Interviewer: The target is signal peptidase I from unclassified Euryarchaeota, with this sequence: MFPLARFRVVDDSMEPTLKPGDYVVVNRWAYRFRDPREGEVVLLRSPEGPRFLLKRVVNVVDREKVFVLGDNLERSRDSRHFGPVHRSAILGRVLLTAKP

The starting design is a 92-residue minibinder: MSDLEEIVKIVRKYQGDPDMREVIRLAMGKSSPRVYKLQKEKPDLSPEERAREHDKILLESIKKALKERKGKSPKEFAEELAKEFGIKLENQ

Co-folded model of the target and the binder:
Amino acid sequence: MFPLARFRVVDDSMEPTLKPGDYVVVNRWAYRFRDPREGEVVLLRSPEGPRFLLKRVVNVVDREKVFVLGDNLERSRDSRHFGPVHRSAILGRVLLTAKP
Amino acid sequence: MSDLEEIVKIVRKYQGDPDMREVIRLAMGKSSPRVYKLQKEKPDLSPEERAREHDKILLESIKKALKERKGKSPKEFAEELAKEFGIKLENQ
Repeated sequence: MFPLARFRVVDDSMEPTLKPGDYVVVNRWAYRFRDPREGEVVLLRSPEGPRFLLKRVVNVVDREKVFVLGDNLERSRDSRHFGPVHRSAILGRVLLTAKP
Repeated sequence: MSDLEEIVKIVRKYQGDPDMREVIRLAMGKSSPRVYKLQKEKPDLSPEERAREHDKILLESIKKALKERKGKSPKEFAEELAKEFGIKLENQ
């Protein structure tokens, strides 16, 4: 599988960092050889339904559980709601943003 | 005023200061053990109820960090928090 993928940001949970209509480049191999770290923006599978989320890692516990928050706390559904996520739900690291 | 509203006011107050943004982010991450404990002790909370309890925990951690920063530059204090947090995660 090719390691880089482009995704369009569709919600406002990561404002002002990412805005609806932005594109992100995701390195899907970022965590093949190392763990996610605090401060990184990640693409993850939502634990609450069949969709993908963009969130920021704010803590990693036991190298297995990752606590994530949206940068726009008022409009983000994140680990405050669904708890920390398993590392296996983390699909890749956001490397770049492209503004339209 | 809710705990979330208070957190948002603090975040907005310091949004123009990169070092203070880092202090706040690290303080929120430092609260994670209490968040995990809450999930274990109260597994029956709805996601919305859990979020309110987590907001309380986050706010307490942020307020503690702001109090401890008094008399220190934001950059110096952020470095202290990052070292404590990073040492615990990277040196194991």

Where do the two meet?

Designer: All the structures and binding effects we discuss are computed predictions, with no laboratory measurement behind them. The binder uses four helices. Helix 1 lies against the target's loop residues Leu73 and Glu74, and helix 2 crosses strands carrying Asn59, Phe67 and Leu69. Helix 3 meets a helical stretch of the target at Arg80 and His81, while helix 4 reaches the target's Glu38.

Interviewer: The start is our incumbent, the design to beat. What happens with S32Y and A51Q?

Designer: The variant ranks worse. In the incumbent, Ser32 on helix 2 hydrogen-bonds to target Asn59, and Ala51 on helix 3 nestles against target Arg80 and His81. Larger side chains may crowd these spots, but the variant cannot be placed reliably enough to tell.

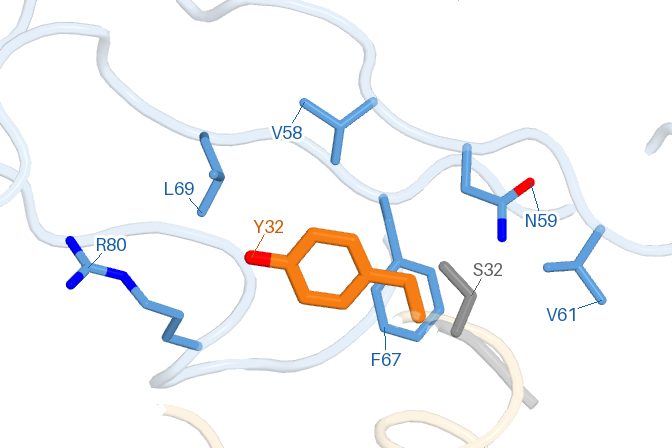
S32Y, with the old side chain gray, the new one orange, and target residues including Asn59 and Phe67 blue. Dashes in these pictures mark polar contacts in a single prediction; the description keeps to bonds found in a majority of the models.

Interviewer: How about G29T with D55Q?

Designer: The predicted effect is negative. Binder Gly29 makes a backbone hydrogen bond to target Asn59, and binder Asp55 forms a salt bridge with target Arg80. Neutral glutamine cannot keep that charge pairing, though the new contacts are uncertain and either replacement could be responsible.

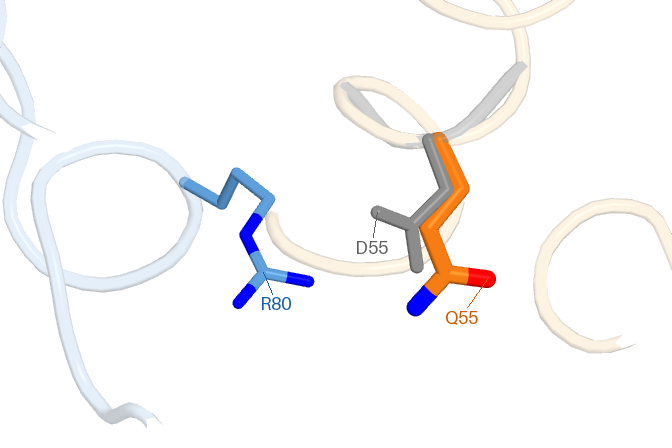
D55Q beside target Arg80, with the variant laid onto the earlier design's pose.

Interviewer: And A51L together with L89V?

Designer: That pair is computed to be unfavorable. Leucine adds bulk where the binder's backbone hydrogen-bonds to that of target Arg80, whereas binder Leu89, in a loop, has no lasting contact to lose. Crowding is plausible, but there is no dependable pose to confirm it.

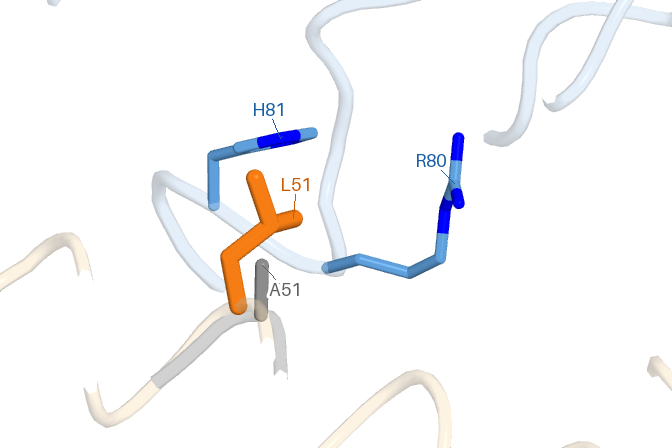
A51L near target Arg80 and His81, superimposed on the earlier pose.

Interviewer: What do S32T and R50I do?

Designer: They are expected to reduce affinity. Binder Arg50 hydrogen-bonds to the backbone of target His81, which an isoleucine side chain cannot do, and threonine adds a methyl group beside target Asn59. How this variant would sit is unclear.

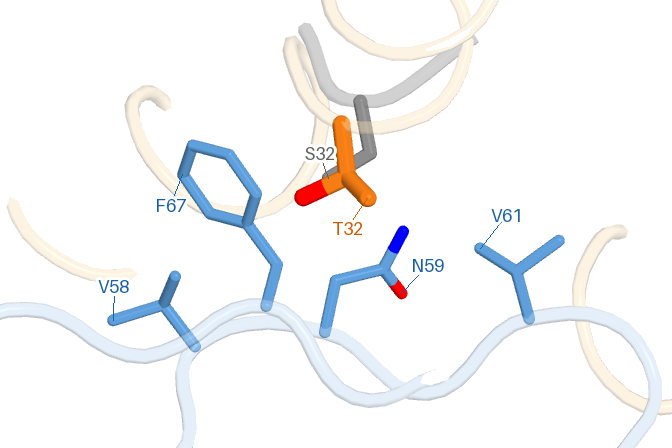
S32T near target Asn59 and Phe67, overlaid on the earlier pose.

Interviewer: Where does P47S with L89Y land?

Designer: It ranks worse, so the start remains the incumbent. Pro47 on helix 3 rests against target His81, and serine would offer less nonpolar surface and less rigidity. With no trustworthy placement, I cannot separate that from the new tyrosine in the binder's loop.

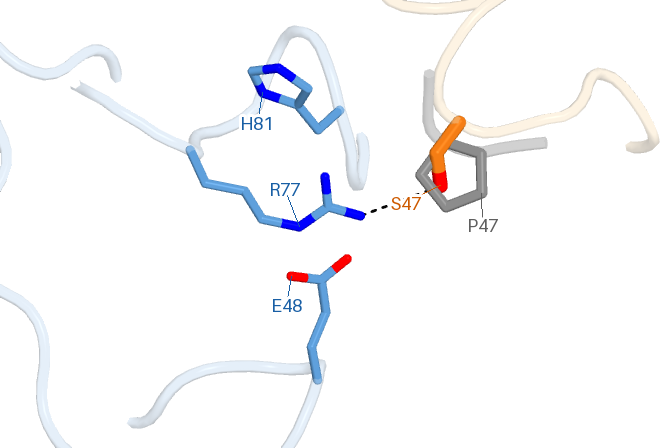
P47S with target Glu48, Arg77 and His81.

Interviewer: What about F85R and I87V?

Designer: The predicted effect is strongly positive, and this variant becomes the incumbent. Phe85 on helix 4 only leans on the acidic target residue Glu38, whereas arginine forms a salt bridge with it and hydrogen-bonds to target Asn59. Binder Arg25 gains a salt bridge to the same glutamate. Binder Val87 just grazes it, so charge matching seems the likelier explanation, although the two replacements arrive together.

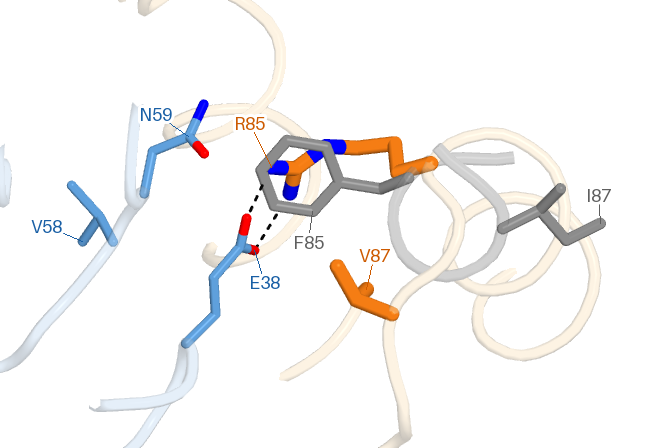
F85R and I87V with target Glu38, Val58 and Asn59.

Interviewer: On that background, what does R50I do alone?

Designer: It is predicted to be severely damaging. The hydrogen bond to the backbone of target His81 disappears, and isoleucine scarcely reaches target Arg80. Binder Tyr36 also loses touch with target Val61. Arginine's length and polar tip appear to suit this position.

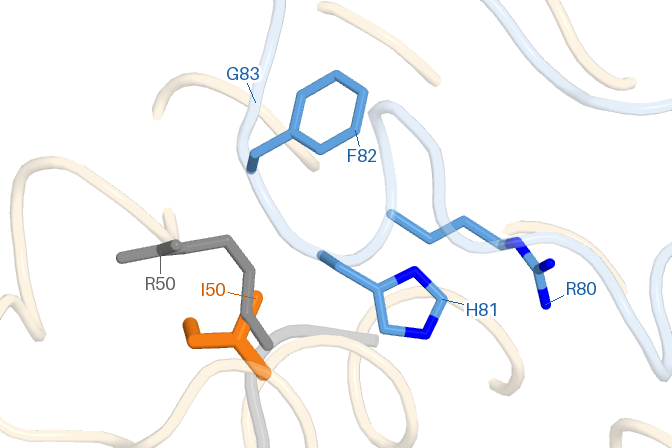
R50I with target Arg80, His81, Phe82 and Gly83.

Interviewer: And S32G by itself?

Designer: It ranks better and is carried forward. Glycine gives up serine's hydrogen bond to target Asn59 and its packing against target Phe67, and a few contacts elsewhere fade too. The contacts do not explain the gain, but they suggest that this hydrogen bond is dispensable.

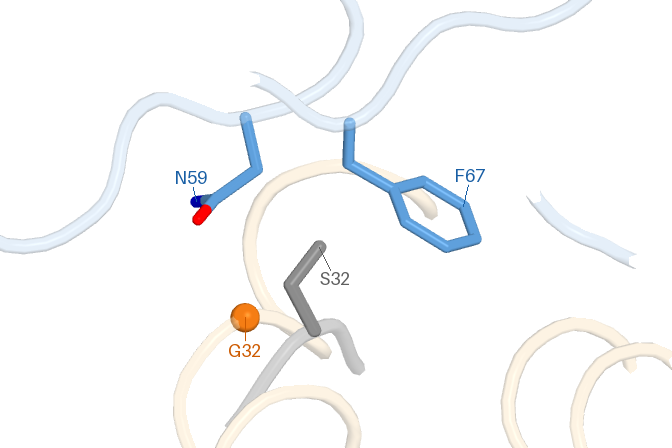
S32G beside target Asn59 and Phe67.

Interviewer: How does A51K with R85F fare?

Designer: It is expected to reduce affinity sharply. Binder Lys51 keeps the backbone hydrogen bond to target Arg80 but brings a positive charge close to that arginine. Restoring phenylalanine on helix 4 removes that position's salt bridge to target Glu38. Both changes worsen the charge match, and either could account for the drop.

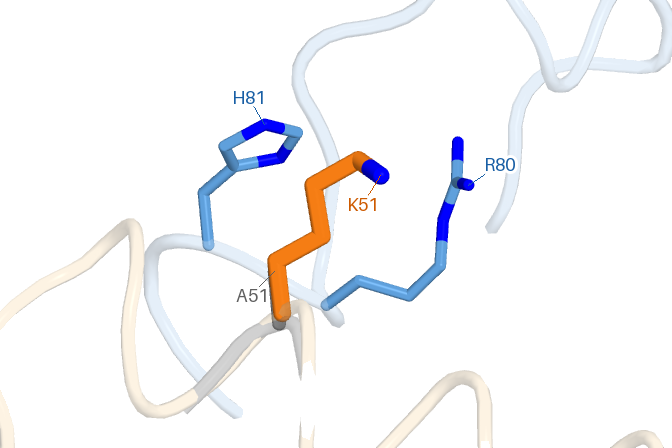
A51K beside target Arg80 and His81.

Interviewer: What does L58V do?

Designer: That variant ranks far worse. Leu58 on helix 3 lies against target Arg80, and the shorter valine makes no consistent contact. Arginine offers a hydrocarbon stem and a flat face for packing, so leucine's reach and shape probably matter. Valine is also less comfortable in a helix.

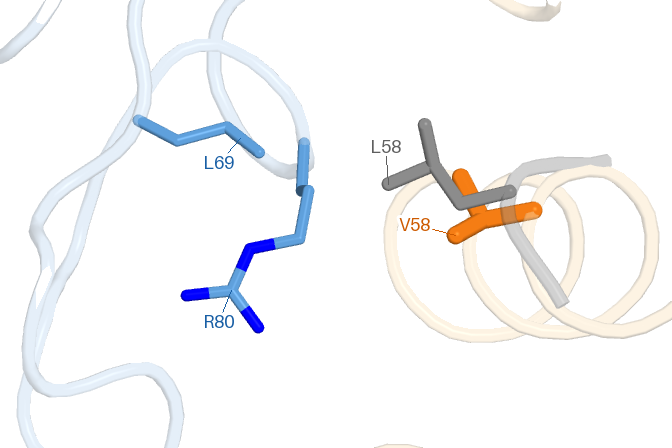
L58V with target Leu69 and Arg80.

Interviewer: Suppose the replacements are G29Y and P47Q?

Designer: Together they are computed to be highly unfavorable. Tyrosine puts a large ring where the binder's backbone approaches target Asn59, and glutamine replaces the proline touching target His81. A clash is conceivable, but no reliable arrangement emerges to locate the problem.

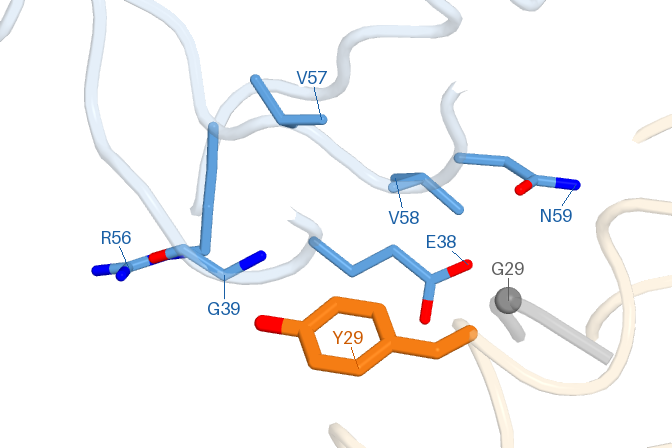
G29Y among target residues including Glu38, Val58 and Asn59.

Interviewer: What about R25Y with G32S?

Designer: The predicted effect is strongly negative. Binder Arg25 lies against target Gly39, while tyrosine instead meets target Arg56 and hydrogen-bonds to target Asp71. Serine regains its bond to target Asn59, yet undoes a favorable replacement. Added hydrogen bonds evidently do not guarantee a better rank, and the tyrosine's own share is unresolved.

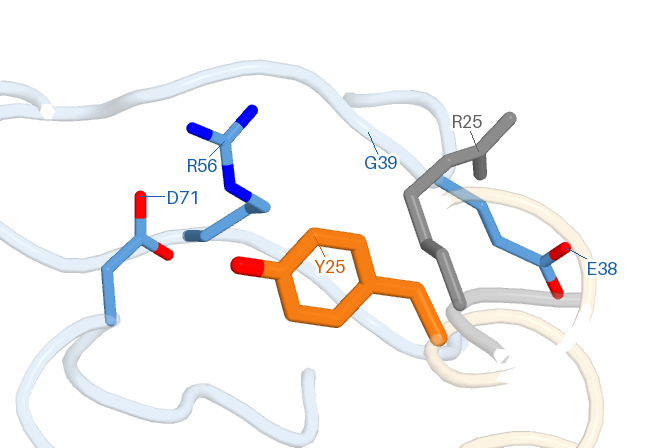
R25Y with target Glu38, Gly39, Arg56 and Asp71.

Interviewer: And M28R plus L58I?

Designer: This variant ranks far below the incumbent. Met28 on helix 2 makes a hydrophobic contact with target Leu69, whereas arginine only skims the target's Val58, Leu69 and Leu73. Binder Ile58 still meets target Arg80. A charge facing that nonpolar patch is a reasonable suspect, though isoleucine's branched shape may also cost something.

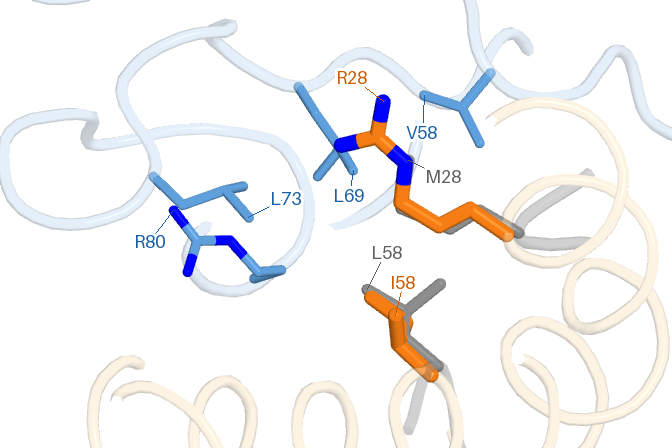
L58I and M28R with target Val58, Leu69, Leu73 and Arg80.

Interviewer: What comes of G32L and H54V?

Designer: They are predicted to be advantageous, and both enter the incumbent. Binder Leu32 settles against target Asn59 and Phe67, where glycine offers almost nothing. Binder Val54 stays against target Arg80 but gives up histidine's contact with Phe67 and its hydrogen bonds to the target backbone. Target Asn59 now bonds to binder Tyr36 instead of Gly29, and binder Gln15 picks up target Pro16. Better packing may outweigh the lost bonds, but neither replacement can be credited alone.

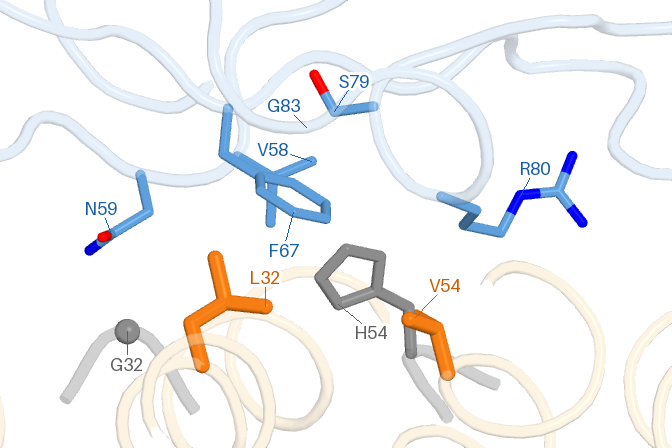
H54V and G32L with target residues including Asn59, Phe67, Ser79 and Arg80.

Interviewer: How do R85H and K88Y compare with that?

Designer: They are expected to reduce affinity greatly. Histidine, shorter and mostly neutral, loses the salt bridge and hardly reaches target Glu38. Tyrosine removes the binder loop's positive charge near target Arg37 but finds no stable partner. Any relief from repulsion seems too small to compensate.

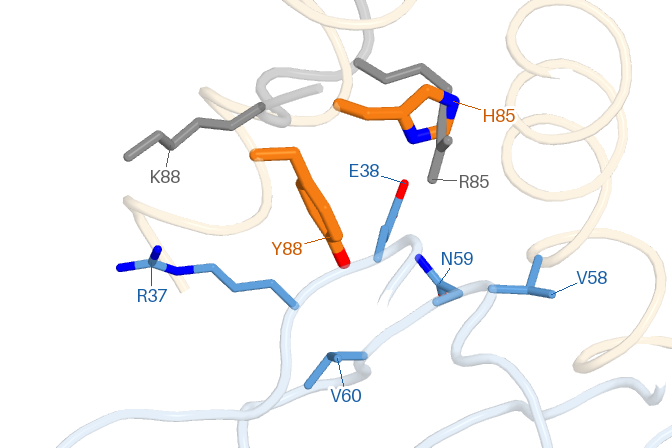
R85H and K88Y with target residues including Arg37, Glu38 and Asn59.

Interviewer: What is the result for Q15L with D55Q?

Designer: It is computed to be very unfavorable. Binder Leu15 lets go of target Pro16, and binder Gln55 trades the salt bridge with target Arg80 for a hydrogen bond to its backbone. The binder shifts, rearranging helix 1's contacts and separating its Val35 from target Phe67. I infer that the charge pair helps hold the pose, though D55Q is not isolated here.

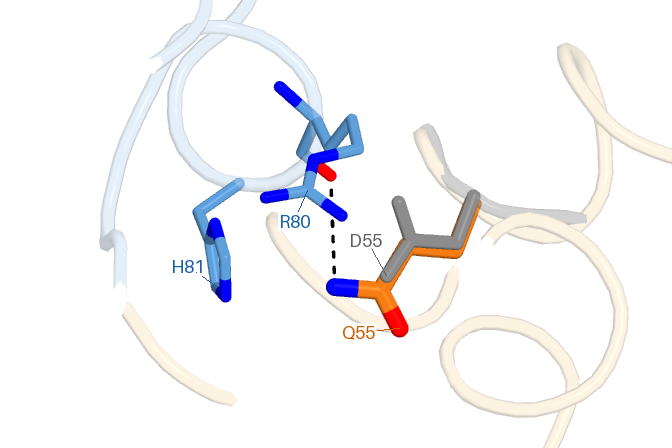
D55Q near target Arg80 and His81, with the old binder laid onto the new pose.

Interviewer: And Q15R with N91L?

Designer: These are predicted to be tolerated, ranking about the same, so the incumbent stays. Both sit in binder loops. Arginine keeps a faint contact with target Pro16, and leucine loses asparagine's marginal one with target Glu40. Neither original contact seems to contribute much.

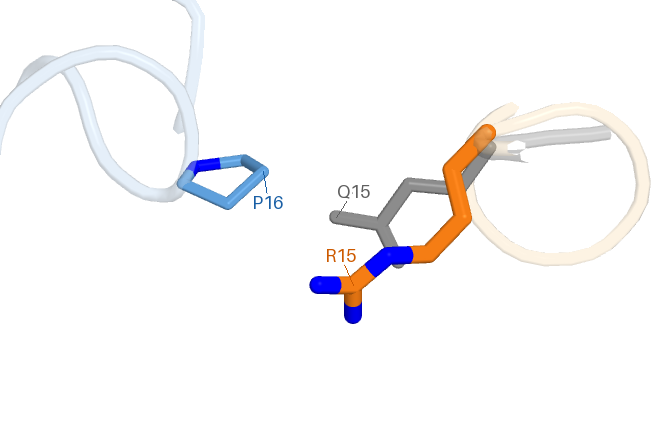
Q15R beside target Pro16.

Interviewer: What happens with L4A and V87H?

Designer: The variant ranks much worse. Leu4 on helix 1 rests on target Leu73, which alanine only brushes. Binder Val8 and Arg12 also lose their packing and salt bridge, respectively, with target Glu74. Binder His87 drops valine's slight contact with target Glu38. The pattern suggests a loosened helix 1, without clearing the histidine.

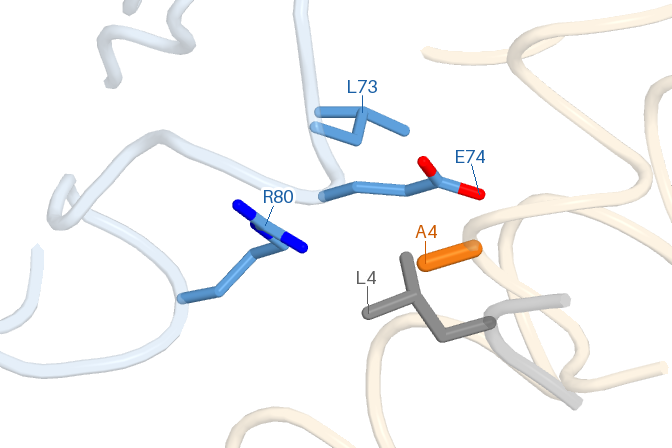
L4A with target Leu73, Glu74 and Arg80.

Interviewer: What does R50I do in the present incumbent?

Designer: Its predicted effect is strongly negative here too. Binder Arg50 now only grazes target Arg80, His81 and Phe82, yet with isoleucine the binder has no convincing placement. Such light contacts do not explain so large a loss. Arginine may also support helix 3 itself.

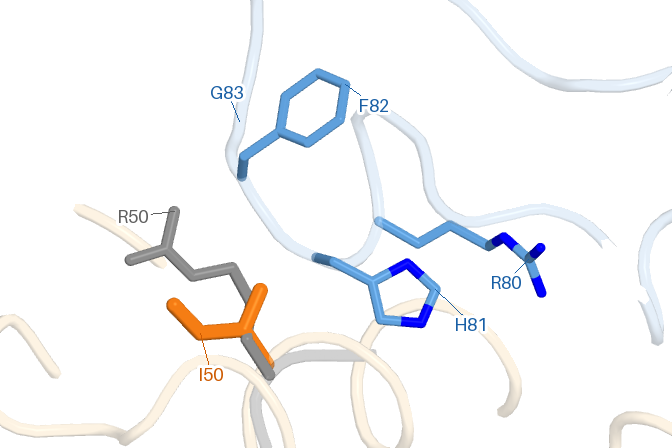
R50I near target Arg80, His81 and Phe82, with the variant laid onto the earlier pose.

Interviewer: Which design ranks best overall?

Designer: The one that differs from the start by S32L, H54V, F85R and I87V. It ranks far better than the start, and its interface is predicted with confidence. Its sequence is: MSDLEEIVKIVRKYQGDPDMREVIRLAMGKSLPRVYKLQKEKPDLSPEERAREVDKILLESIKKALKERKGKSPKEFAEELAKERGVKLENQ

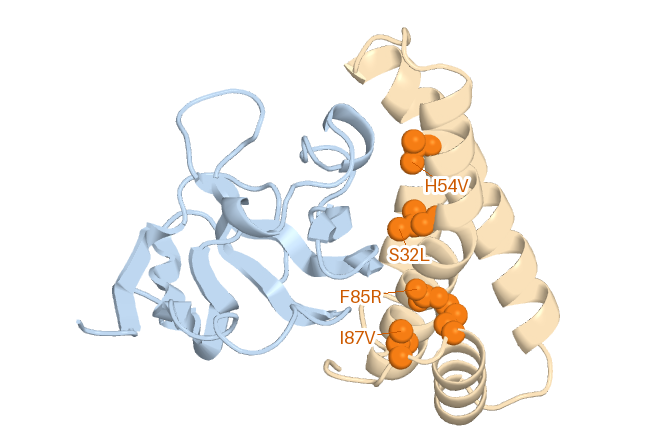
The whole final complex, with the target pale blue, the binder pale orange, and side chains that differ from the start as orange spheres.

Interviewer: So what does this target want from a binder?

Designer: The predictions favor matched charges, most clearly arginine at binder position 85 facing target Glu38 and aspartate at 55 facing target Arg80, though that evidence comes from paired replacements. Around Arg80, single replacements support keeping the binder's Leu58 and Arg50. A small alanine at binder position 51 also appears preferable, and valine is accommodated at 54.

Across the target's strands, the favored design offers nonpolar packing from its Met28, Leu32, Val35 and Tyr36. Binder position 32 needs no side-chain hydrogen bond: glycine outranks serine, and leucine does better still when accompanied by Val54. On helix 1, the binder keeps Leu4 against target Leu73 and Arg12 paired with target Glu74.

The predictions argue against shortening binder Leu58 or putting isoleucine at 50. More tentatively, they disfavor bulk at binder positions 29 and 51, positive charge at 28 or 51, a smaller side chain at 4, and neutral residues at 55 or 85.